# Nanobody variants against phosphoglycerate mutase

The target was phosphoglycerate mutase from Actinomycetaceae.

Target sequence: MTEPATSSPATVTAPASDTNFAVETHDDGANRIVFVRHGQTDYNVERRFQGVIDRPLNTCGRKQAERAGEVLAKRVLSRSAQVGVSVASQTSNKVVIVCSPLSRASETAELMAGVFRAQGGDVEGPIVDERLIERNYGLFEGLTLPEAREKYPDLVDAWRQTGESGEASIEPSDVVGARVRDATFEAARQAPSDATVIVVAHGAAILRGLITCMGLNPLEFDAMRGLDNCHWSELVRVGGGGSGASGAPSFRLAAHNIGYREDVLGA

Starting nanobody, numbered sequentially rather than by an antibody scheme: QLQLVESGGGLVQAGGSLRLSCTASGSTIMMGWFRQGPGKEREFVAYIMVKSGITYYADSVKGRFTISRDNAKNTLYLQMNSLKSEDTAVYYCAAIASSGKEGLVWGKGTRVTVSS

All structures and binding effects described here came from computation, not from measurement.

## Ser99Lys

For binding to the target, Ser99Lys was predicted to be beneficial. Ser99, in the binder's CDR3 loop, had only grazed target Asp54, and the lysine found no lasting partner, so local contacts did not explain the gain. Elsewhere, binder Tyr56 acquired a hydrogen bond to target Asp182, which suggested an indirect effect. This mutant became the reference, the design against which further changes were judged.

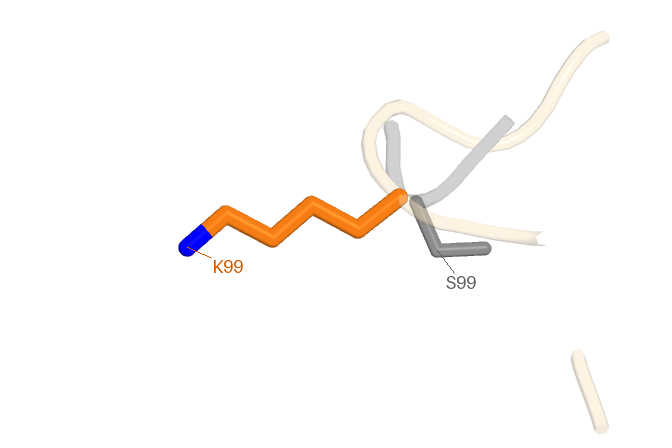
Ser99Lys, with the old side chain gray and the new one orange; target residues, blue in the close-ups, were too distant to be drawn here. The close-ups each come from a single predicted structure, whose polar contacts are dashed; some don't hold up in repeat predictions, and the text doesn't count them.

## Tyr47Lys

Tyr47Lys was computed to be highly unfavorable for binding and was dropped. Binder Tyr47, at the edge of CDR2, had rested against target Glu171 and Val175, whereas the mutant could not be placed reliably on the target. Lysine might seem a natural partner for glutamate, but a flexible, charged side chain was probably a poor cover for the hydrophobic valine.

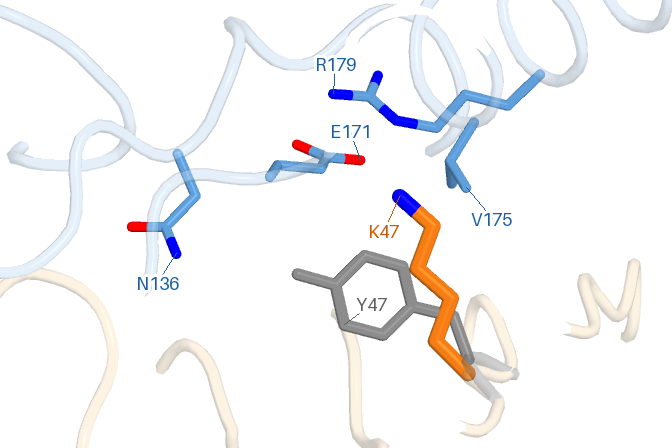
Tyr47Lys laid onto the reference pose, with target Asn136, Glu171, Val175 and Arg179.

## Leu104Phe

Leu104Phe, near the end of CDR3, disfavored predicted binding and was not kept. Both side chains lay against target Asn136, so the larger ring found no new partner, while the hydrogen bond from binder Tyr56 to target Asp182 disappeared. Extra hydrophobic bulk beside a polar loop residue may have nudged the binder out of position.

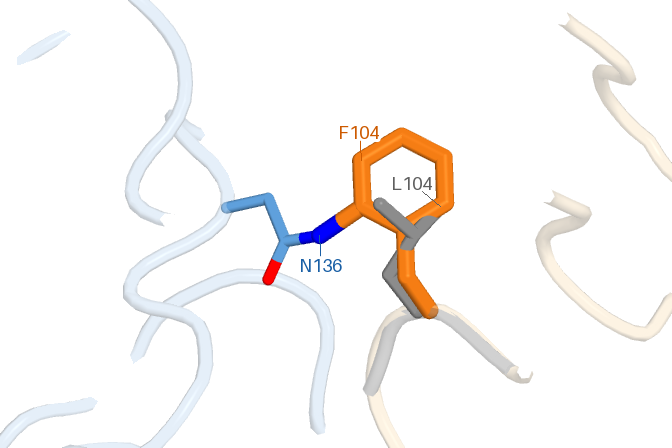
Leu104Phe beside target Asn136, with the earlier binder laid onto the new pose.

## Gly100Asn

Carrying Gly100Asn, the nanobody was expected to bind more weakly than the reference, which stayed in place. Gly100 in CDR3 had brushed target Asp54, but asparagine made no consistent contact, and binder Tyr56 again lost its bond to target Asp182. The amide apparently took up room without gaining an interaction in return.

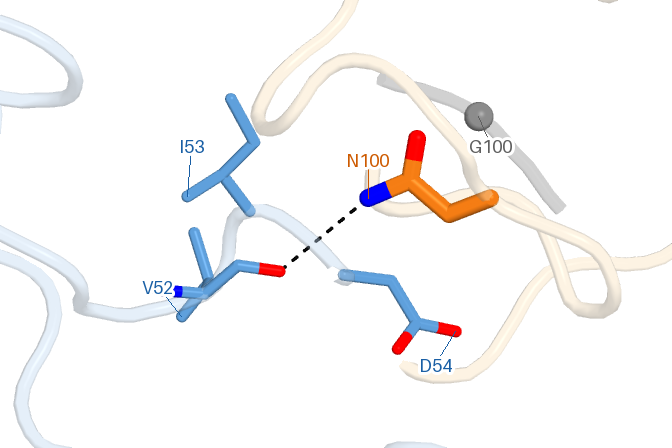
Gly100Asn with target Val52, Ile53 and Asp54.

## Met30Leu, Tyr47Lys and Tyr56Trp

Together, Met30Leu, Tyr47Lys and Tyr56Trp were very harmful to modelled binding, and none was kept. In the reference, binder Met30 lightly touched target Ile133, and binder Tyr47 covered target Glu171 and Val175. Binder Tyr56 lay against target Arg131, Ala178, Arg179 and its hydrogen-bond partner Asp182.

The mutant gave no dependable complex. Tyr47Lys had done similar damage alone and could have been sufficient, so little could be learned about the other two changes.

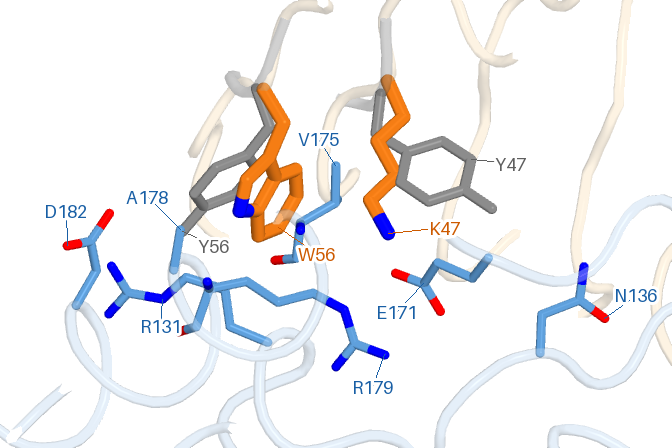
Tyr56Trp and Tyr47Lys laid onto the reference pose, with target residues including Arg131, Glu171, Val175 and Asp182.

## Ile29Thr

Ile29Thr was predicted to be strongly unfavorable and was set aside. Ile29, in the binder's CDR1, had nestled against target Pro101 and Glu130; with threonine, no convincing binding arrangement emerged. Threonine keeps the branched shape but is shorter and carries a hydroxyl, so the likely cost was lost nonpolar contact with the proline ring and the glutamate's carbon chain.

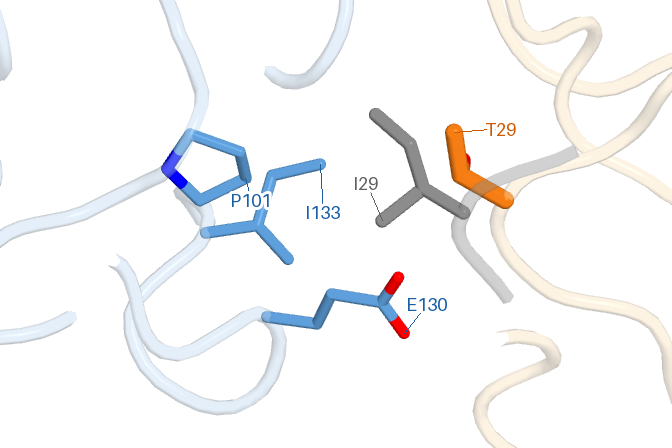
Ile29Thr with target Pro101, Glu130 and Ile133.

## Met49Phe

Met49Phe, within CDR2, favored binding in the prediction. Methionine had contacted target Glu130 and Arg131, and phenylalanine kept both while also reaching target Arg179. Charged residues still offer packing surface through their carbon chains and, in arginine, a flat guanidinium group. A rigid aromatic ring plausibly spanned these two helical segments better than a flexible chain. The mutant, which also carried Lys99, became the reference.

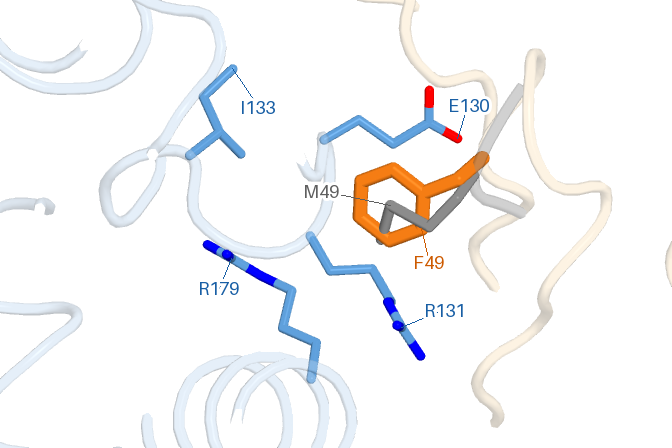
Met49Phe with target Glu130, Arg131, Ile133 and Arg179.

## Tyr56Phe

With Tyr56Phe, the nanobody was predicted to be a much weaker binder than the reference, so tyrosine stayed. The ring, just past CDR2, still lay on target Ala178 and Arg179 and now touched Arg131 too, but it could no longer hydrogen-bond to target Asp182. Since only a hydroxyl had been removed, that bond appeared to matter greatly in this background.

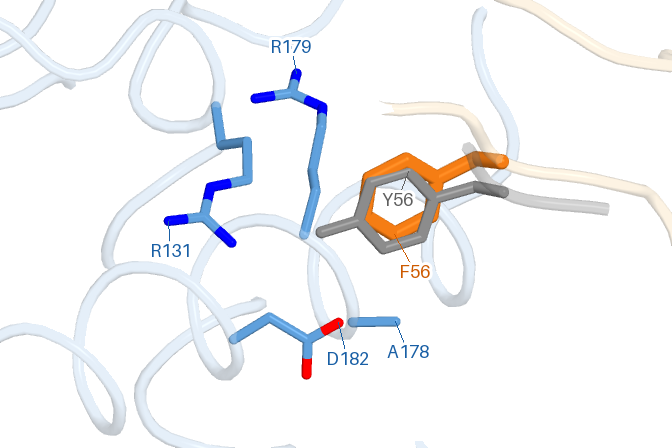
Tyr56Phe with target Arg131, Ala178, Arg179 and Asp182.

## Phe49Gln

Phe49Gln did severe harm to computed binding and was discarded. The binder's phenylalanine had bridged target Glu130, Arg131 and Arg179, while the glutamine mutant had no trustworthy placement. Both methionine and phenylalanine had fared better here, suggesting that this patch rewarded nonpolar packing despite its many charges.

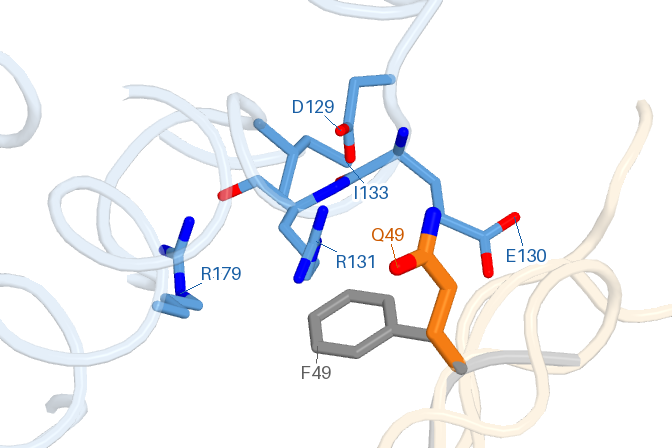
Phe49Gln laid onto the reference pose, with target residues including Glu130, Arg131 and Arg179.

## Ile54Ser

Ile54Ser was highly favorable for predicted binding. Isoleucine in CDR2 had simply leaned on target Arg131. Serine formed a hydrogen bond to it, and binder Ser52 also came into contact with that arginine. Replacing a branched hydrocarbon with a polar group probably gave the arginine's charged end more suitable surroundings. This mutant became the reference, carrying Phe49, Ser54 and Lys99.

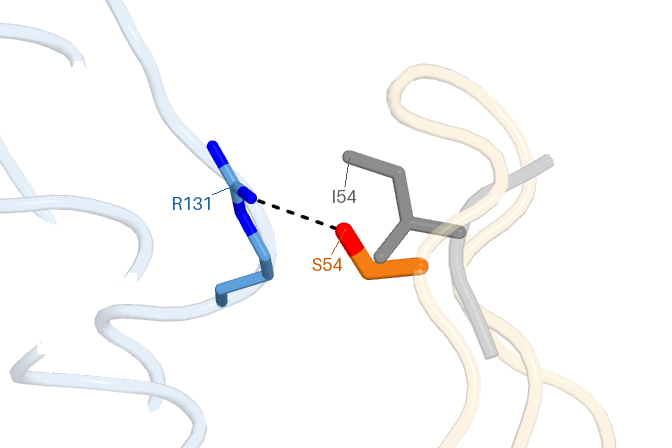
Ile54Ser beside target Arg131.

## Tyr47His, Lys99Ser and Gly100Leu

The combination of Tyr47His, Lys99Ser and Gly100Leu favored modelled binding, and all three passed into the reference. Binder His47 preserved tyrosine's contacts with target Glu171 and Val175. Position 99, back to its starting serine, had no stable target contact before or after.

The visible gain was at binder Leu100, which reached target Asp54, Pro101 and Leu102 where glycine had held nothing steadily. Leucine suits this partly hydrophobic loop surface in a way that the earlier asparagine probably did not. It was never tested alone, however, so the credit belonged to the set.

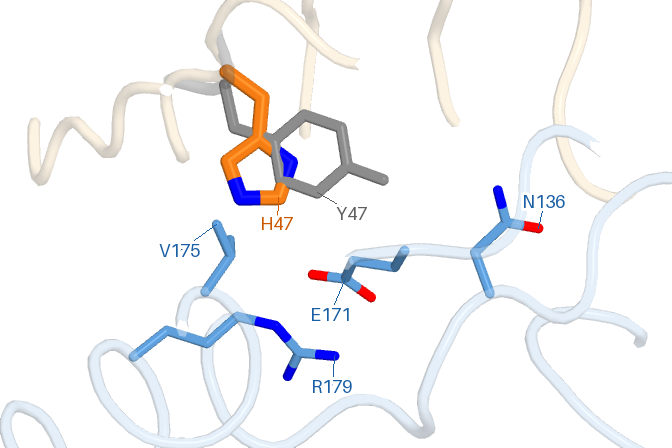
Tyr47His with target Asn136, Glu171, Val175 and Arg179.

## Lys51Arg

Carrying Lys51Arg, the nanobody was expected to bind about as well as the reference, and lysine was retained. Either residue at this CDR2 position hydrogen-bonded to target Glu130 through the backbone. Such a bond depends little on the side chain, which probably explained why exchanging two long, positive residues mattered so little.

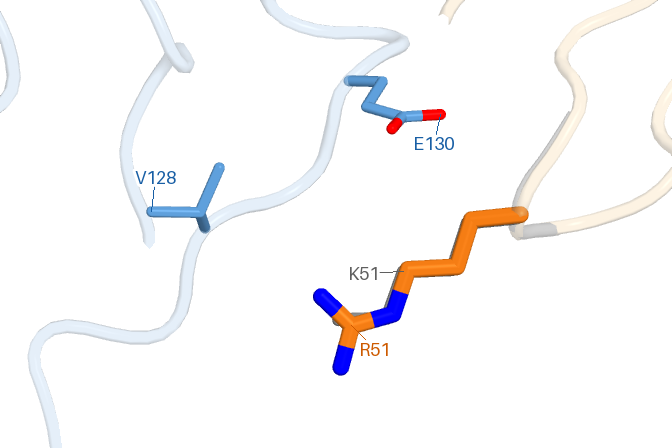
Lys51Arg with target Val128 and Glu130.

## Leu104His

For predicted binding, Leu104His was inconsequential, and it was not adopted. In this reference, binder Leu104 only skimmed target Val52 and Asn136. Histidine settled against that asparagine and hydrogen-bonded to it, while binder Tyr56 gained contact with target Val175. The added contacts brought no clear benefit, perhaps because polar groups must give up bonds to water in order to pair with each other.

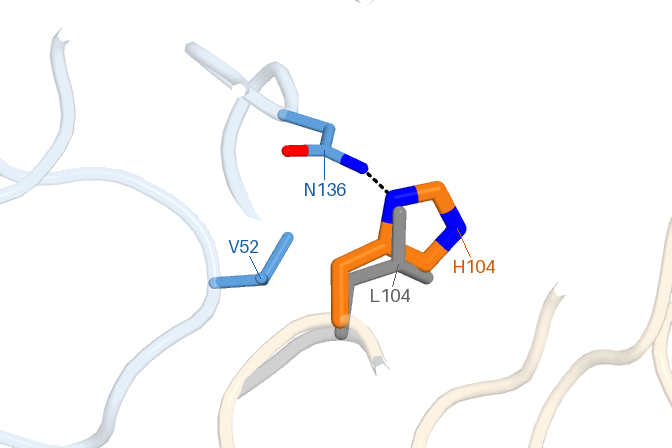
Leu104His with target Val52 and Asn136.

## His47Met, Ser54Asp and Tyr56Phe

His47Met, Ser54Asp and Tyr56Phe were jointly neutral for computed binding, leaving the reference unchanged. Binder Met47 kept contact with target Val175 but not Glu171. Binder Asp54 replaced serine's hydrogen bond with a salt bridge to target Arg131, although it also sat close to the like-charged target Asp182. Binder Phe56 kept the ring contacts without the hydrogen bond.

Elsewhere, binder Leu104 closed onto target Asn136, binder Phe34 left target Ser169, and binder Arg42 lost its backbone bond to target Glu167. Because Tyr56Phe alone had been so costly, something probably compensated here. The salt bridge was a candidate, but the reference had also changed in the meantime.

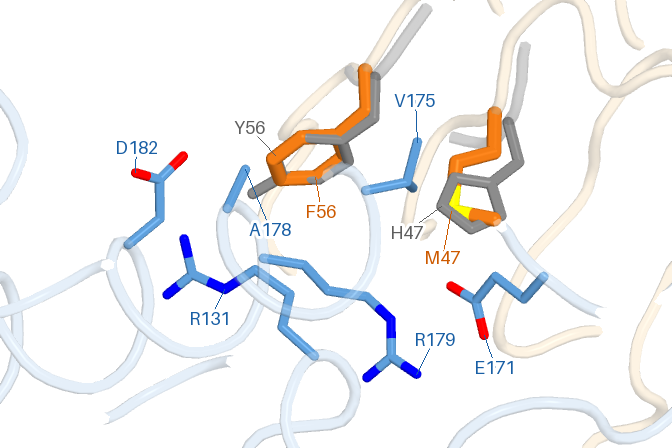
Tyr56Phe and His47Met with target residues including Arg131, Glu171, Val175 and Asp182.

## Ser54Gln

Ser54Gln, within CDR2, had a neutral influence on predicted binding, and serine stayed. Glutamine lay against target Arg131 without serine's hydrogen bond. This helped to interpret Ile54Ser: neither that bond nor small size seemed essential, so the earlier gain more likely came from replacing isoleucine with something polar.

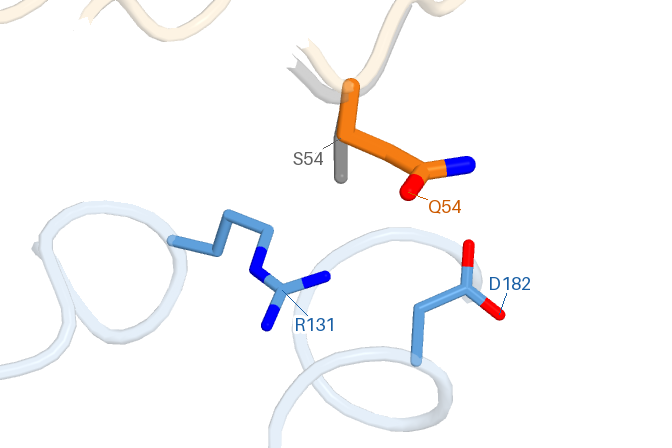
Ser54Gln with target Arg131 and Asp182.

## Ile29Leu, Tyr56Leu and Leu104Gly

With Ile29Leu, Tyr56Leu and Leu104Gly, the nanobody was modelled as a far weaker binder, and the reference stood. Binder Leu29 kept target Glu130 and added Pro101, while binder Gly104 remained as marginal as leucine had been. Binder Leu56 touched target Val175 and Ala178 but gave up Arg179 and Asp182, including the hydrogen bond.

The framework contacts shifted too. Binder Phe34 moved from target Ser169 to Pro172, binder Glu41 and Arg42 lost their contacts with target Glu167, and binder Arg42 and His47 picked up target Gly166 and Arg179, respectively. Losing both ring and hydroxyl at position 56 was a plausible cause, though this mutant could not isolate it.

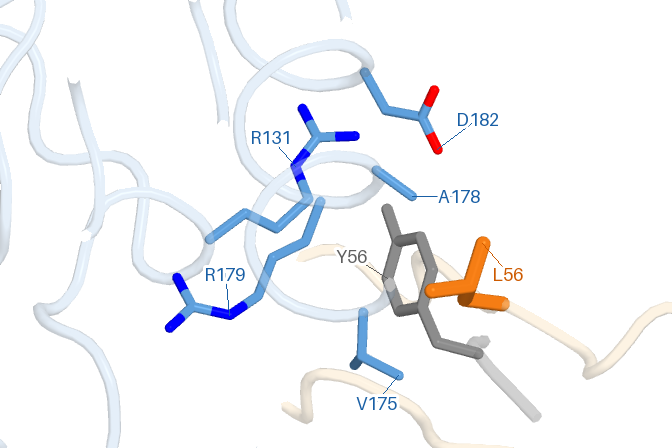
Tyr56Leu with target Arg131, Val175, Ala178, Arg179 and Asp182.

## The final design and what the target favored

The best design was the reference established by Tyr47His, Lys99Ser and Gly100Leu. It differed from the start by Tyr47His, Met49Phe, Ile54Ser and Gly100Leu, and it was predicted to bind far better, with a confidently modelled interface.

Final sequence: QLQLVESGGGLVQAGGSLRLSCTASGSTIMMGWFRQGPGKEREFVAHIFVKSGSTYYADSVKGRFTISRDNAKNTLYLQMNSLKSEDTAVYYCAAIASSLKEGLVWGKGTRVTVSS

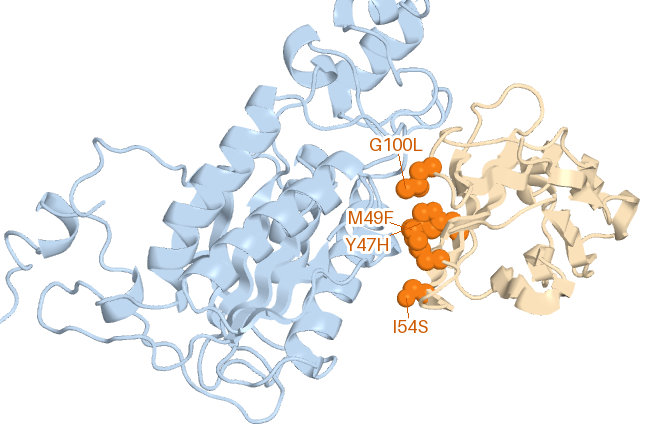
The whole final complex, with the target pale blue, the binder pale orange and the side chains that differ from the start shown as orange spheres.

The predictions favored an interface carried by CDR2 and its flanks, set against the target's helical segments at Glu130 to Arg131 and Val175 to Asp182. On the binder, position 49 did best with phenylalanine, and position 56 with tyrosine, whose ring supplied packing while its hydroxyl reached target Asp182. Binder position 54 preferred a polar residue, serine or glutamine, beside target Arg131. Position 47 suited a side chain able to cover target Val175: tyrosine or, in combination with other changes, histidine or methionine.

Around this core, the predictions favored hydrophobic isoleucine at binder position 29 and, as part of a combination, leucine at 100 against target Pro101 and Leu102. Binder position 51 accepted lysine or arginine, and 104 accepted leucine or histidine. Framework residues Phe34, Arg42, Phe44 and Trp106 contacted the target between Glu167 and Val175, but were never varied.

The binder changes to avoid, on these predictions, were lysine at 47, threonine at 29, glutamine at 49 and an uncompensated loss of the Tyr56 hydroxyl, with smaller penalties for asparagine at 100 and phenylalanine at 104. Although this target surface was rich in charges, the models mostly favored nonpolar and aromatic packing across it, with polar groups placed where they could meet target Arg131 and Asp182.